# Reshaping a minibinder against YtxJ

The target was the bacillithiol system redox-active protein YtxJ from Balneolaceae: MSIFKTLGNMFSTKMEVEENFGWHNISTPEEVTDVLAASNEKPQVIYKHSPTCAISYLALKNLEGISDDYRKKAEYHIIDVVGQRSLSNHISEKLAIRHESPQMFVIKEGEVIWNGSHHQVKSNVISELL

The starting binder had 70 residues: GPYFRSREEMERYNLEQFRELVREEPEEMREVYRQYERMRRRGLLERYFSPMERLHLRLFAEAYEEYMRQ

Predicted starting complex, target first:
């Protein structure tokens, strides 16, 4: 699914109905540790969002468009990398993965099984992995 | 990345990102541009989009208009 369809969908989504996607805000390093632990029971998705980057808004809307079947297979967590810069750096250090934004991690059994940034941040990654 | 020293730096960065998107998928971006223009002409952008979203849409529109002039 191309990011370009996400741009076109922004208009339709804003005019019709907003759905509550159920993002969990991560604000502390302890919550990151909790997410890693929770991944032993259910897959966890961490999404690093940058409000100052247009591609981040497109990625966010694309992720929110995932089908209900796949949305239910994981827990979804969001971090504002501008407002929570030190937390964002902590995640890069803890996971040993270079900071990018937008950036997404898919975590199972305490391990990052996939990560990607920029145009790679797409809901079909989740549907193909889960 | 997400840490800009000025609004001008942020705008230049995002404009270049949109230039790349338009070059990659011009026919899809034309359809998005038409939707944006219809909404803008009707004065609906402020009703449905935040200031930051409107900034990004304006930068997209600028990139597409530049592409059309080629």
């Amino acid at each position: 699914m191309s990011i370009f369809k996400t741009l076109g969908n922004m208009f339709s989504t804003k005019m019709e109905v907003e759905e509550n996607f159920g993002w969990h805000n991560i604000s502390t390093p302890e919550e990151v540790t909790d997410v890693l632990a929770a991944s032993n029971e259910k897959p966890q998705v961490i999404y690093k969002h940058s409000p100052t980057c247009a591609i981040s808004y497109l990625a966010l809307k694309n992720l929110e468009g995932i089908s209900d079947d796949y949305r239910k297979k994981a827990e979804y967590h969001i971090i504002d990398v501008v407002g929570q810069r030190s937390l964002s750096n902590h995640i890069s250090e803890k996971l040993a993965i270079r900071h990018e934004s937008p950036q997404m991690f898919v975590i199972k059994e305490g391990e990052v099984i996939w990560n990607g940034s920029h145009h790679q941040v797409k809901s079909n990654v989740i549907s193909e992995l889960l | 990345g997400p840490y800009f020293r000025s609004r001008e730096e942020m705008e230049r960065y995002n404009l270049e990102q949109f230039r790349e998107l338009v070059r990659e998928e011009p026919e899809e971006m034309r359809e998005v541009y038409r939707q944006y223009e219809r909404m803008r002409r009707r004065g609906l952008l402020e009703r449905y989009f935040s200031p930051m979203e409107r900034l990004h849409l304006r930068l997209f529109a600028e990139a597409y208009e530049e592409y059309m002039r080629q």

The site included the target's loop residues T52 and C53, neighbouring helical residues A54 and Y57, a patch at V81 and R85, and a largely hydrophobic stretch from F4 to M15. All structures and binding outcomes here came from prediction, not measurement. Each design was compared with its parent, the best design so far, and replacements always refer to the binder.

## F4S, V32I and L57F

Together, F4S, V32I and L57F were predicted to diminish binding. Binder F4 had rested on target T52 and C53, and binder V32 on target L7. Losing the ring may have hurt, but the design could not be placed reliably, leaving the cause uncertain.

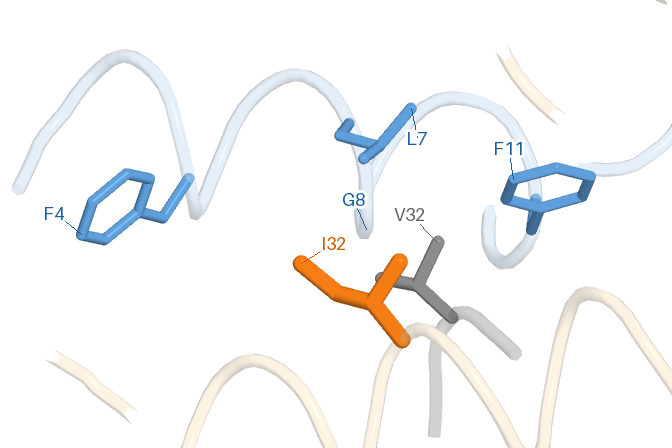
V32I near target F4, L7, G8 and F11, with the old side chain gray, the new one orange and target residues blue. Here and below, any dashes link polar atoms that lie close in one sampled model; the discussion ignores those that don't recur across predictions.

## F18L

F18L was predicted to boost binding greatly, and this design became the parent. In helix 1, leucine met target A54 just as phenylalanine had. The binder shifted, however, and its E25 and E28 formed salt bridges with target K122, while some packing on target F4 and L7 was lost. The smaller side chain perhaps allowed a better overall fit.

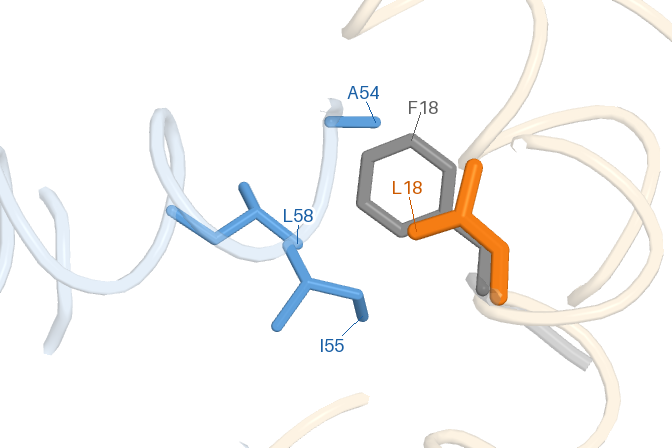
F18L beside target A54, I55 and L58, with the old binder overlaid on the new pose.

## N14I, L18Y and F49D

Combining N14I, L18Y and F49D diminished predicted binding. Binder N14 had hydrogen-bonded to the backbone of target T52 and A54, which isoleucine's side chain cannot do. Tyrosine still reached target A54, but aspartate gave up the packing of binder F49 against target F4 and K14.

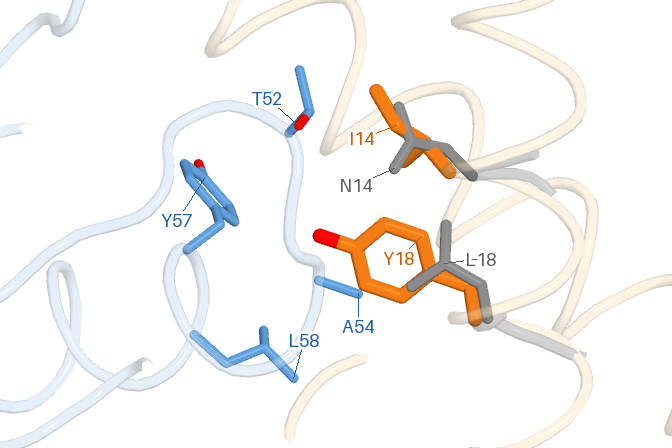
N14I and L18Y near target T52, A54, Y57 and L58, with the old binder overlaid.

## M29Y, V32L and Q35E

The helix 1 replacements M29Y, V32L and Q35E were predicted to boost binding and were carried forward. Tyrosine grazed target L58, where methionine had lacked a steady partner. Position 32 switched from target F4 to I3, while position 35 stayed on target F4. These modest changes did not clearly explain the gain.

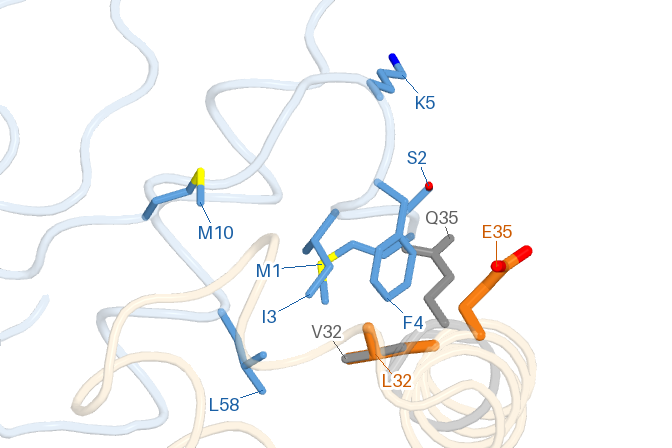
Q35E and V32L near target S2, I3, F4 and K5.

## M10Q, R47P and H56M

With M10Q, R47P and H56M, predicted binding diminished sharply. No dependable pose emerged. The parent's H56, in helix 3, had hydrogen-bonded to the backbone of target P51 while nestling against T52, C53, A54 and Y57. Methionine could not supply that bond, and proline may also have disturbed helix 2.

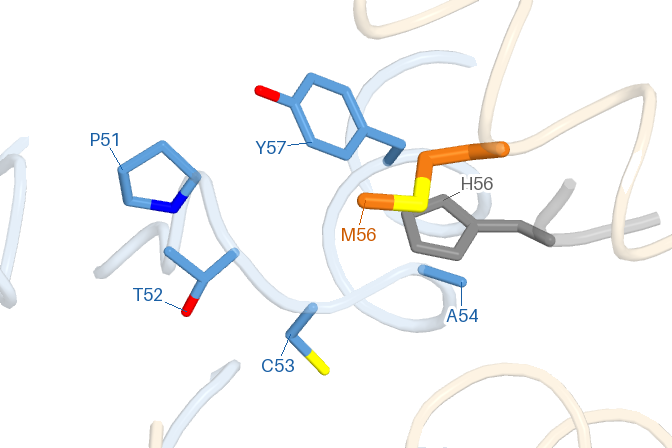
H56M among target P51, T52, C53, A54 and Y57.

## P2E, L18F and Y29M

P2E, L18F and Y29M were predicted to diminish binding greatly, and the binder's placement was uncertain. Two replacements restored starting residues, one undoing the favorable F18L. The other put a charge where binder P2 had lain against the nonpolar target V81, possibly adding to the loss.

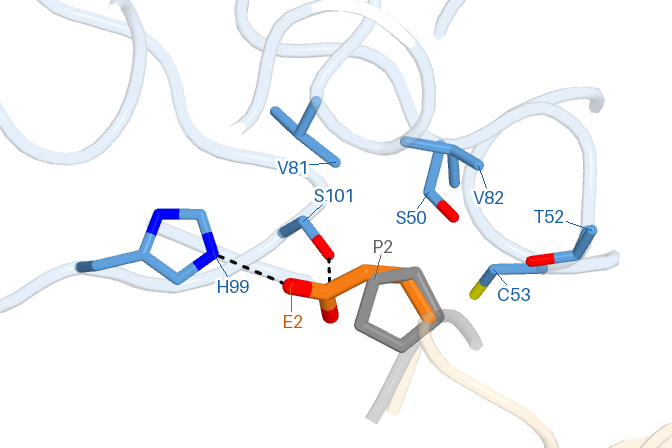
P2E near target T52, C53, V81 and V82.

## P26A, F60L and Y67W

The design carrying P26A, F60L and Y67W boosted predicted binding and became the parent. In helix 3, F60 had only brushed target L58, whereas leucine packed against both target F4 and L58. The binder moved, bringing its L21 onto target I3 and F4, and its E25 traded the salt bridge with target K122 for a hydrogen bond to S2. Binder positions 26 and 67 made no steady contact, though indirect contributions remained possible.

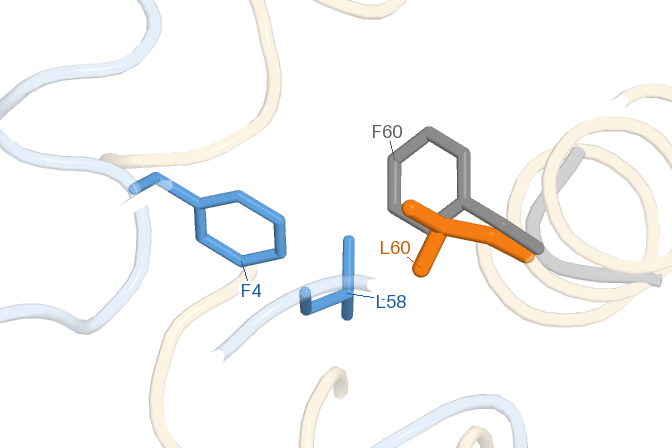
F60L beside target F4 and L58, with the old binder overlaid.

## M39Q, F49H and L57K

M39Q, F49H and L57K were predicted to diminish binding. Between them, the old side chains had covered target M10, F11, K14, M15 and Y57. Of their more polar successors, only lysine held on, against target Y57. This mostly greasy surface probably needed nonpolar partners.

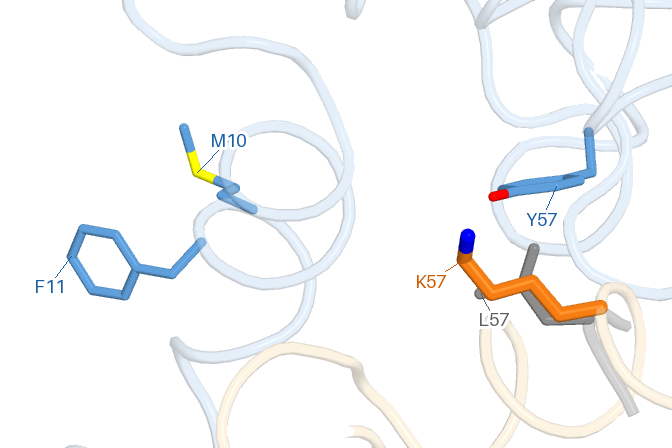
L57K near target M10, F11 and Y57.

## Y3G, R42L and L44I

Predicted binding diminished with Y3G, R42L and L44I. Glycine in the binder's opening loop lost tyrosine's hydrogen bond to the backbone of target V81 and its packing on R85. In helix 2, isoleucine lost leucine's contact with target M15, suggesting that shape mattered as well as hydrophobicity.

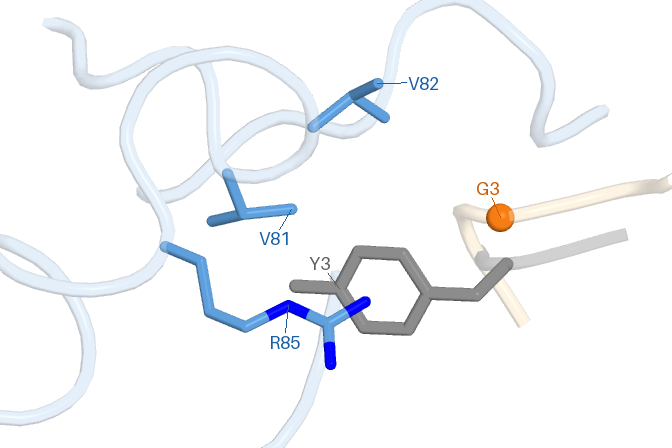
Y3G near target V81, V82 and R85.

## F4Y, Y29V and Y48A

F4Y, Y29V and Y48A were expected to diminish binding. The new tyrosine touched target T52 but no longer C53, while valine kept contact with target F4. Alanine was probably too short to replace binder Y48, which had spanned target K14 and M15.

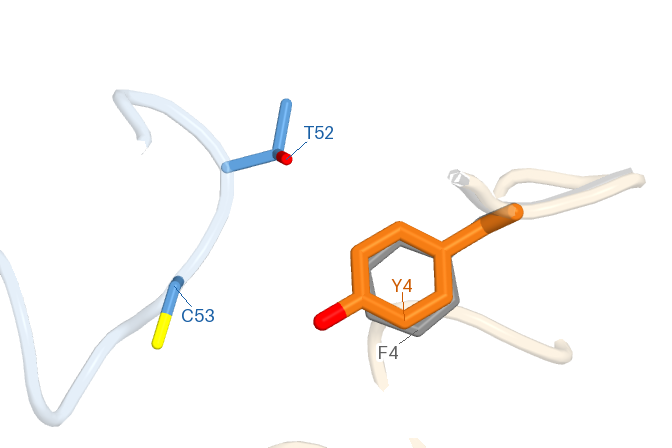
Binder F4Y beside target T52 and C53.

## Y3T, Q17E and R42E

Introducing Y3T, Q17E and R42E diminished computed binding. Position 17 stayed against target I55, but threonine lost the bond to target V81 and only skimmed R85. As in the Y3G design, binder P2 also let go, suggesting that tyrosine helped seat the loop.

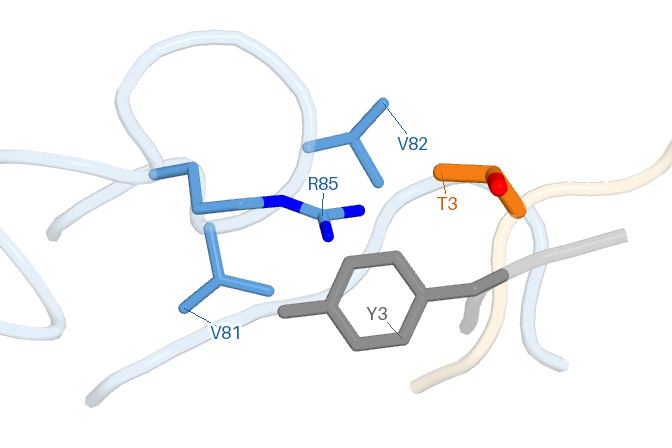
Y3T near target V81, V82 and R85.

## F4Q, N14T and E25I

F4Q, N14T and E25I were predicted to diminish binding severely. In the parent, N14 had bonded to the backbone of target T52 and A54, and E25 to target S2 and I3. Disrupting these bonds and removing the binder's F4 ring could explain the result, but no trustworthy pose confirmed it.

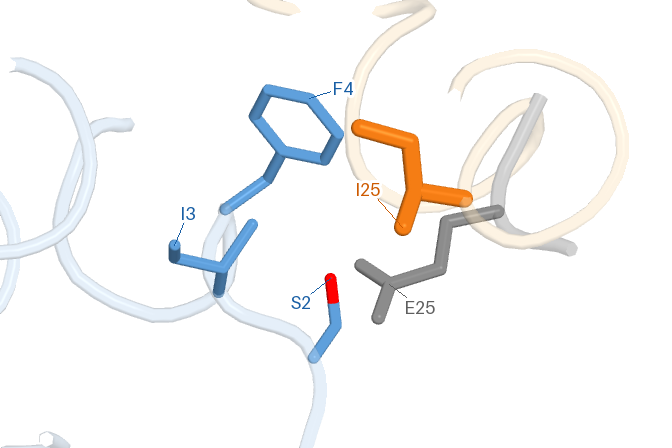
E25I near target S2, I3 and F4, with the variant laid onto the parent's pose.

## M10W, N14Q and H56F

Modelled binding diminished greatly with M10W, N14Q and H56F. Tryptophan reached target L7 and F11, but glutamine kept only the bond to target A54. Phenylalanine preserved histidine's packing without its bond to target P51, and the binder's opening loop lost hydrogen bonds as the pose shifted. New packing apparently could not compensate.

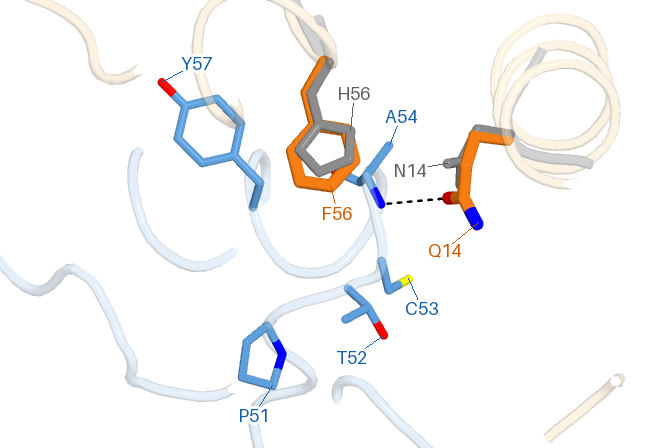
H56F and N14Q near target P51, T52, A54 and Y57, with the old binder overlaid.

## P2A, M10T and L60V

P2A, M10T and L60V were predicted to diminish binding steeply. Each shrank a side chain: alanine left target T52 and V81, threonine scarcely reached target T52, and valine kept target L58 but lost F4. Binder Y3 and F4 also lost contacts, suggesting a loosened loop.

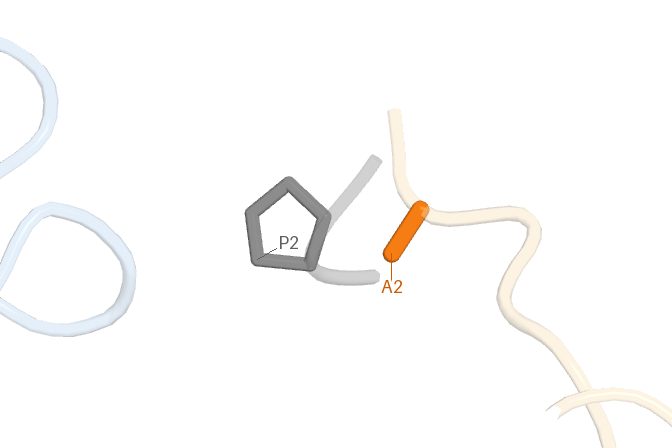
P2A with the old binder overlaid and no target residue close enough to draw.

## P2Y, Y29W and H56Q

The combination of P2Y, Y29W and H56Q greatly diminished predicted binding. Larger rings might have crowded target V81 and F4, and glutamine, though able to hydrogen-bond, lacked histidine's flat ring. Without a reliable pose, these remained guesses.

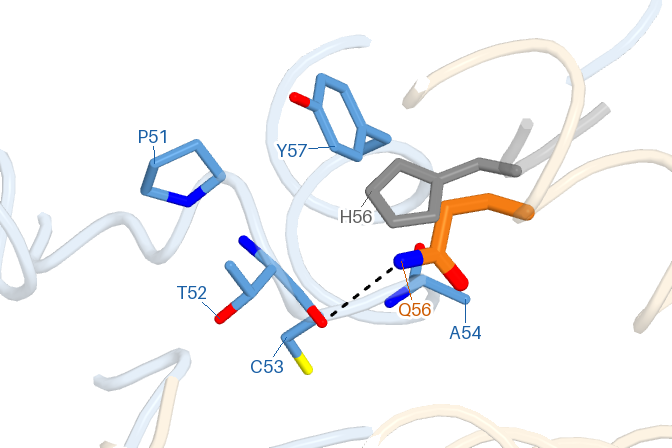
H56Q among target P51, T52, C53, A54 and Y57.

## E35K, L44I and H56Y

E35K, L44I and H56Y were predicted to diminish binding greatly. Lysine stayed on target F11, and tyrosine bonded to the backbone of target P51 and C53, so hydrogen bonding there was apparently not enough. Packing on target M15, T52 and I55 was lost, perhaps partly because the longer ring fitted poorly.

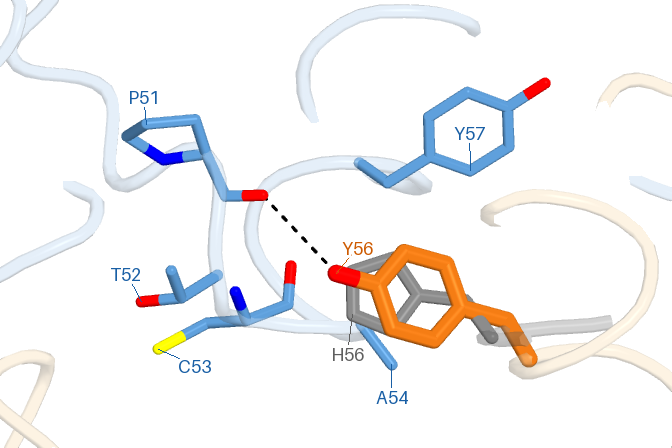
H56Y beside target P51, C53, A54 and Y57.

## P2G, E35Q and H56L

Predicted binding diminished sharply with P2G, E35Q and H56L. Glycine retained the backbone bond to target T52 but lost V81, and glutamine still met target F11. Leucine lay against target Y57 and L58, abandoning the target's P51 to A54 segment that histidine had held.

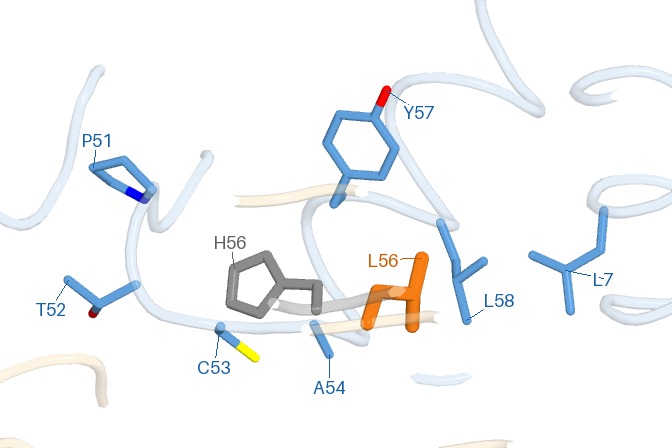
H56L near target L7, P51, A54, Y57 and L58.

## G1H, E25R and Y29T

G1H, E25R and Y29T were predicted to diminish binding strongly. Arginine lost glutamate's hydrogen bonds to target S2 and I3 and approached target K122, probably causing repulsion. Threonine made only glancing contact with target F4, and histidine found no steady partner.

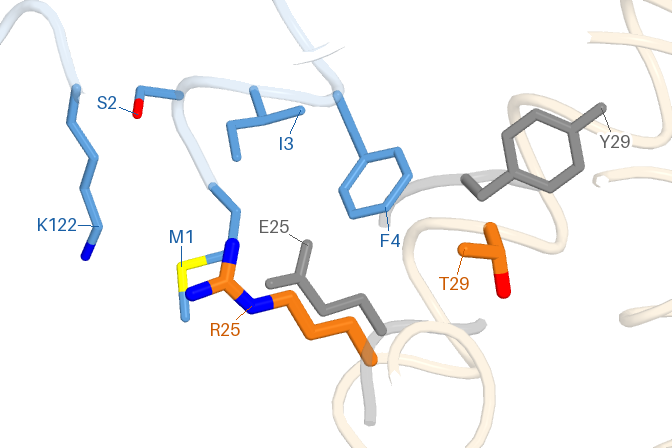
E25R and Y29T near target S2, I3, F4 and K122.

## The resulting binder

The best design arose when P26A, F60L and Y67W joined F18L, M29Y, V32L and Q35E. It had a confidently modelled interface and was predicted to bind far better than the start.

Its sequence was: GPYFRSREEMERYNLEQLRELVREEAEEYRELYREYERMRRRGLLERYFSPMERLHLRLLAEAYEEWMRQ

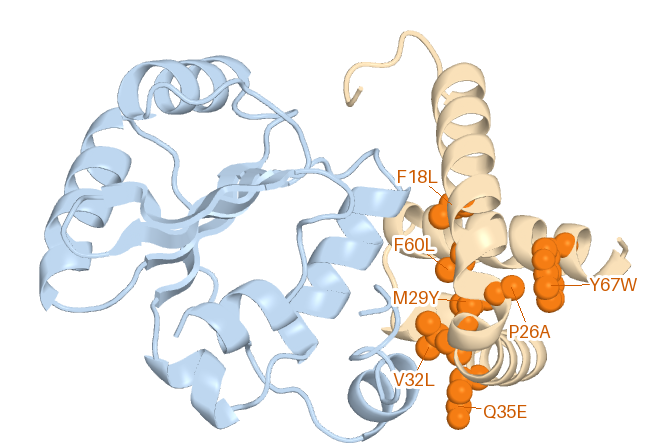
The final complex, with the target pale blue, the binder pale orange and side chains that differ from the start as orange spheres.

## What this target wants from a binder

Only F18L was tested alone, so the other preferences were inferred from grouped replacements.

Around target P51 to A54, the predictions favored well-fitted hydrogen bonds to the backbone from binder N14 and H56, supported by nonpolar F4 and M10 and by leucine at 18. Binder P2 and Y3 tied the opening loop to target T52, V81 and R85.

For the target's hydrophobic N-terminal stretch and L58, the predictions favored binder leucines at 21, 32, 44, 57 and 60, methionine at 39, and aromatic rings at 29, 48 and 49. Binder E25 supplied hydrogen bonds at the edge.

The predictions argued against shrinking the opening loop's contact residues, placing polar side chains at binder positions 39, 49 and 57, and putting a positive charge at 25. Every design that replaced binder P2 or H56 was predicted to bind far worse.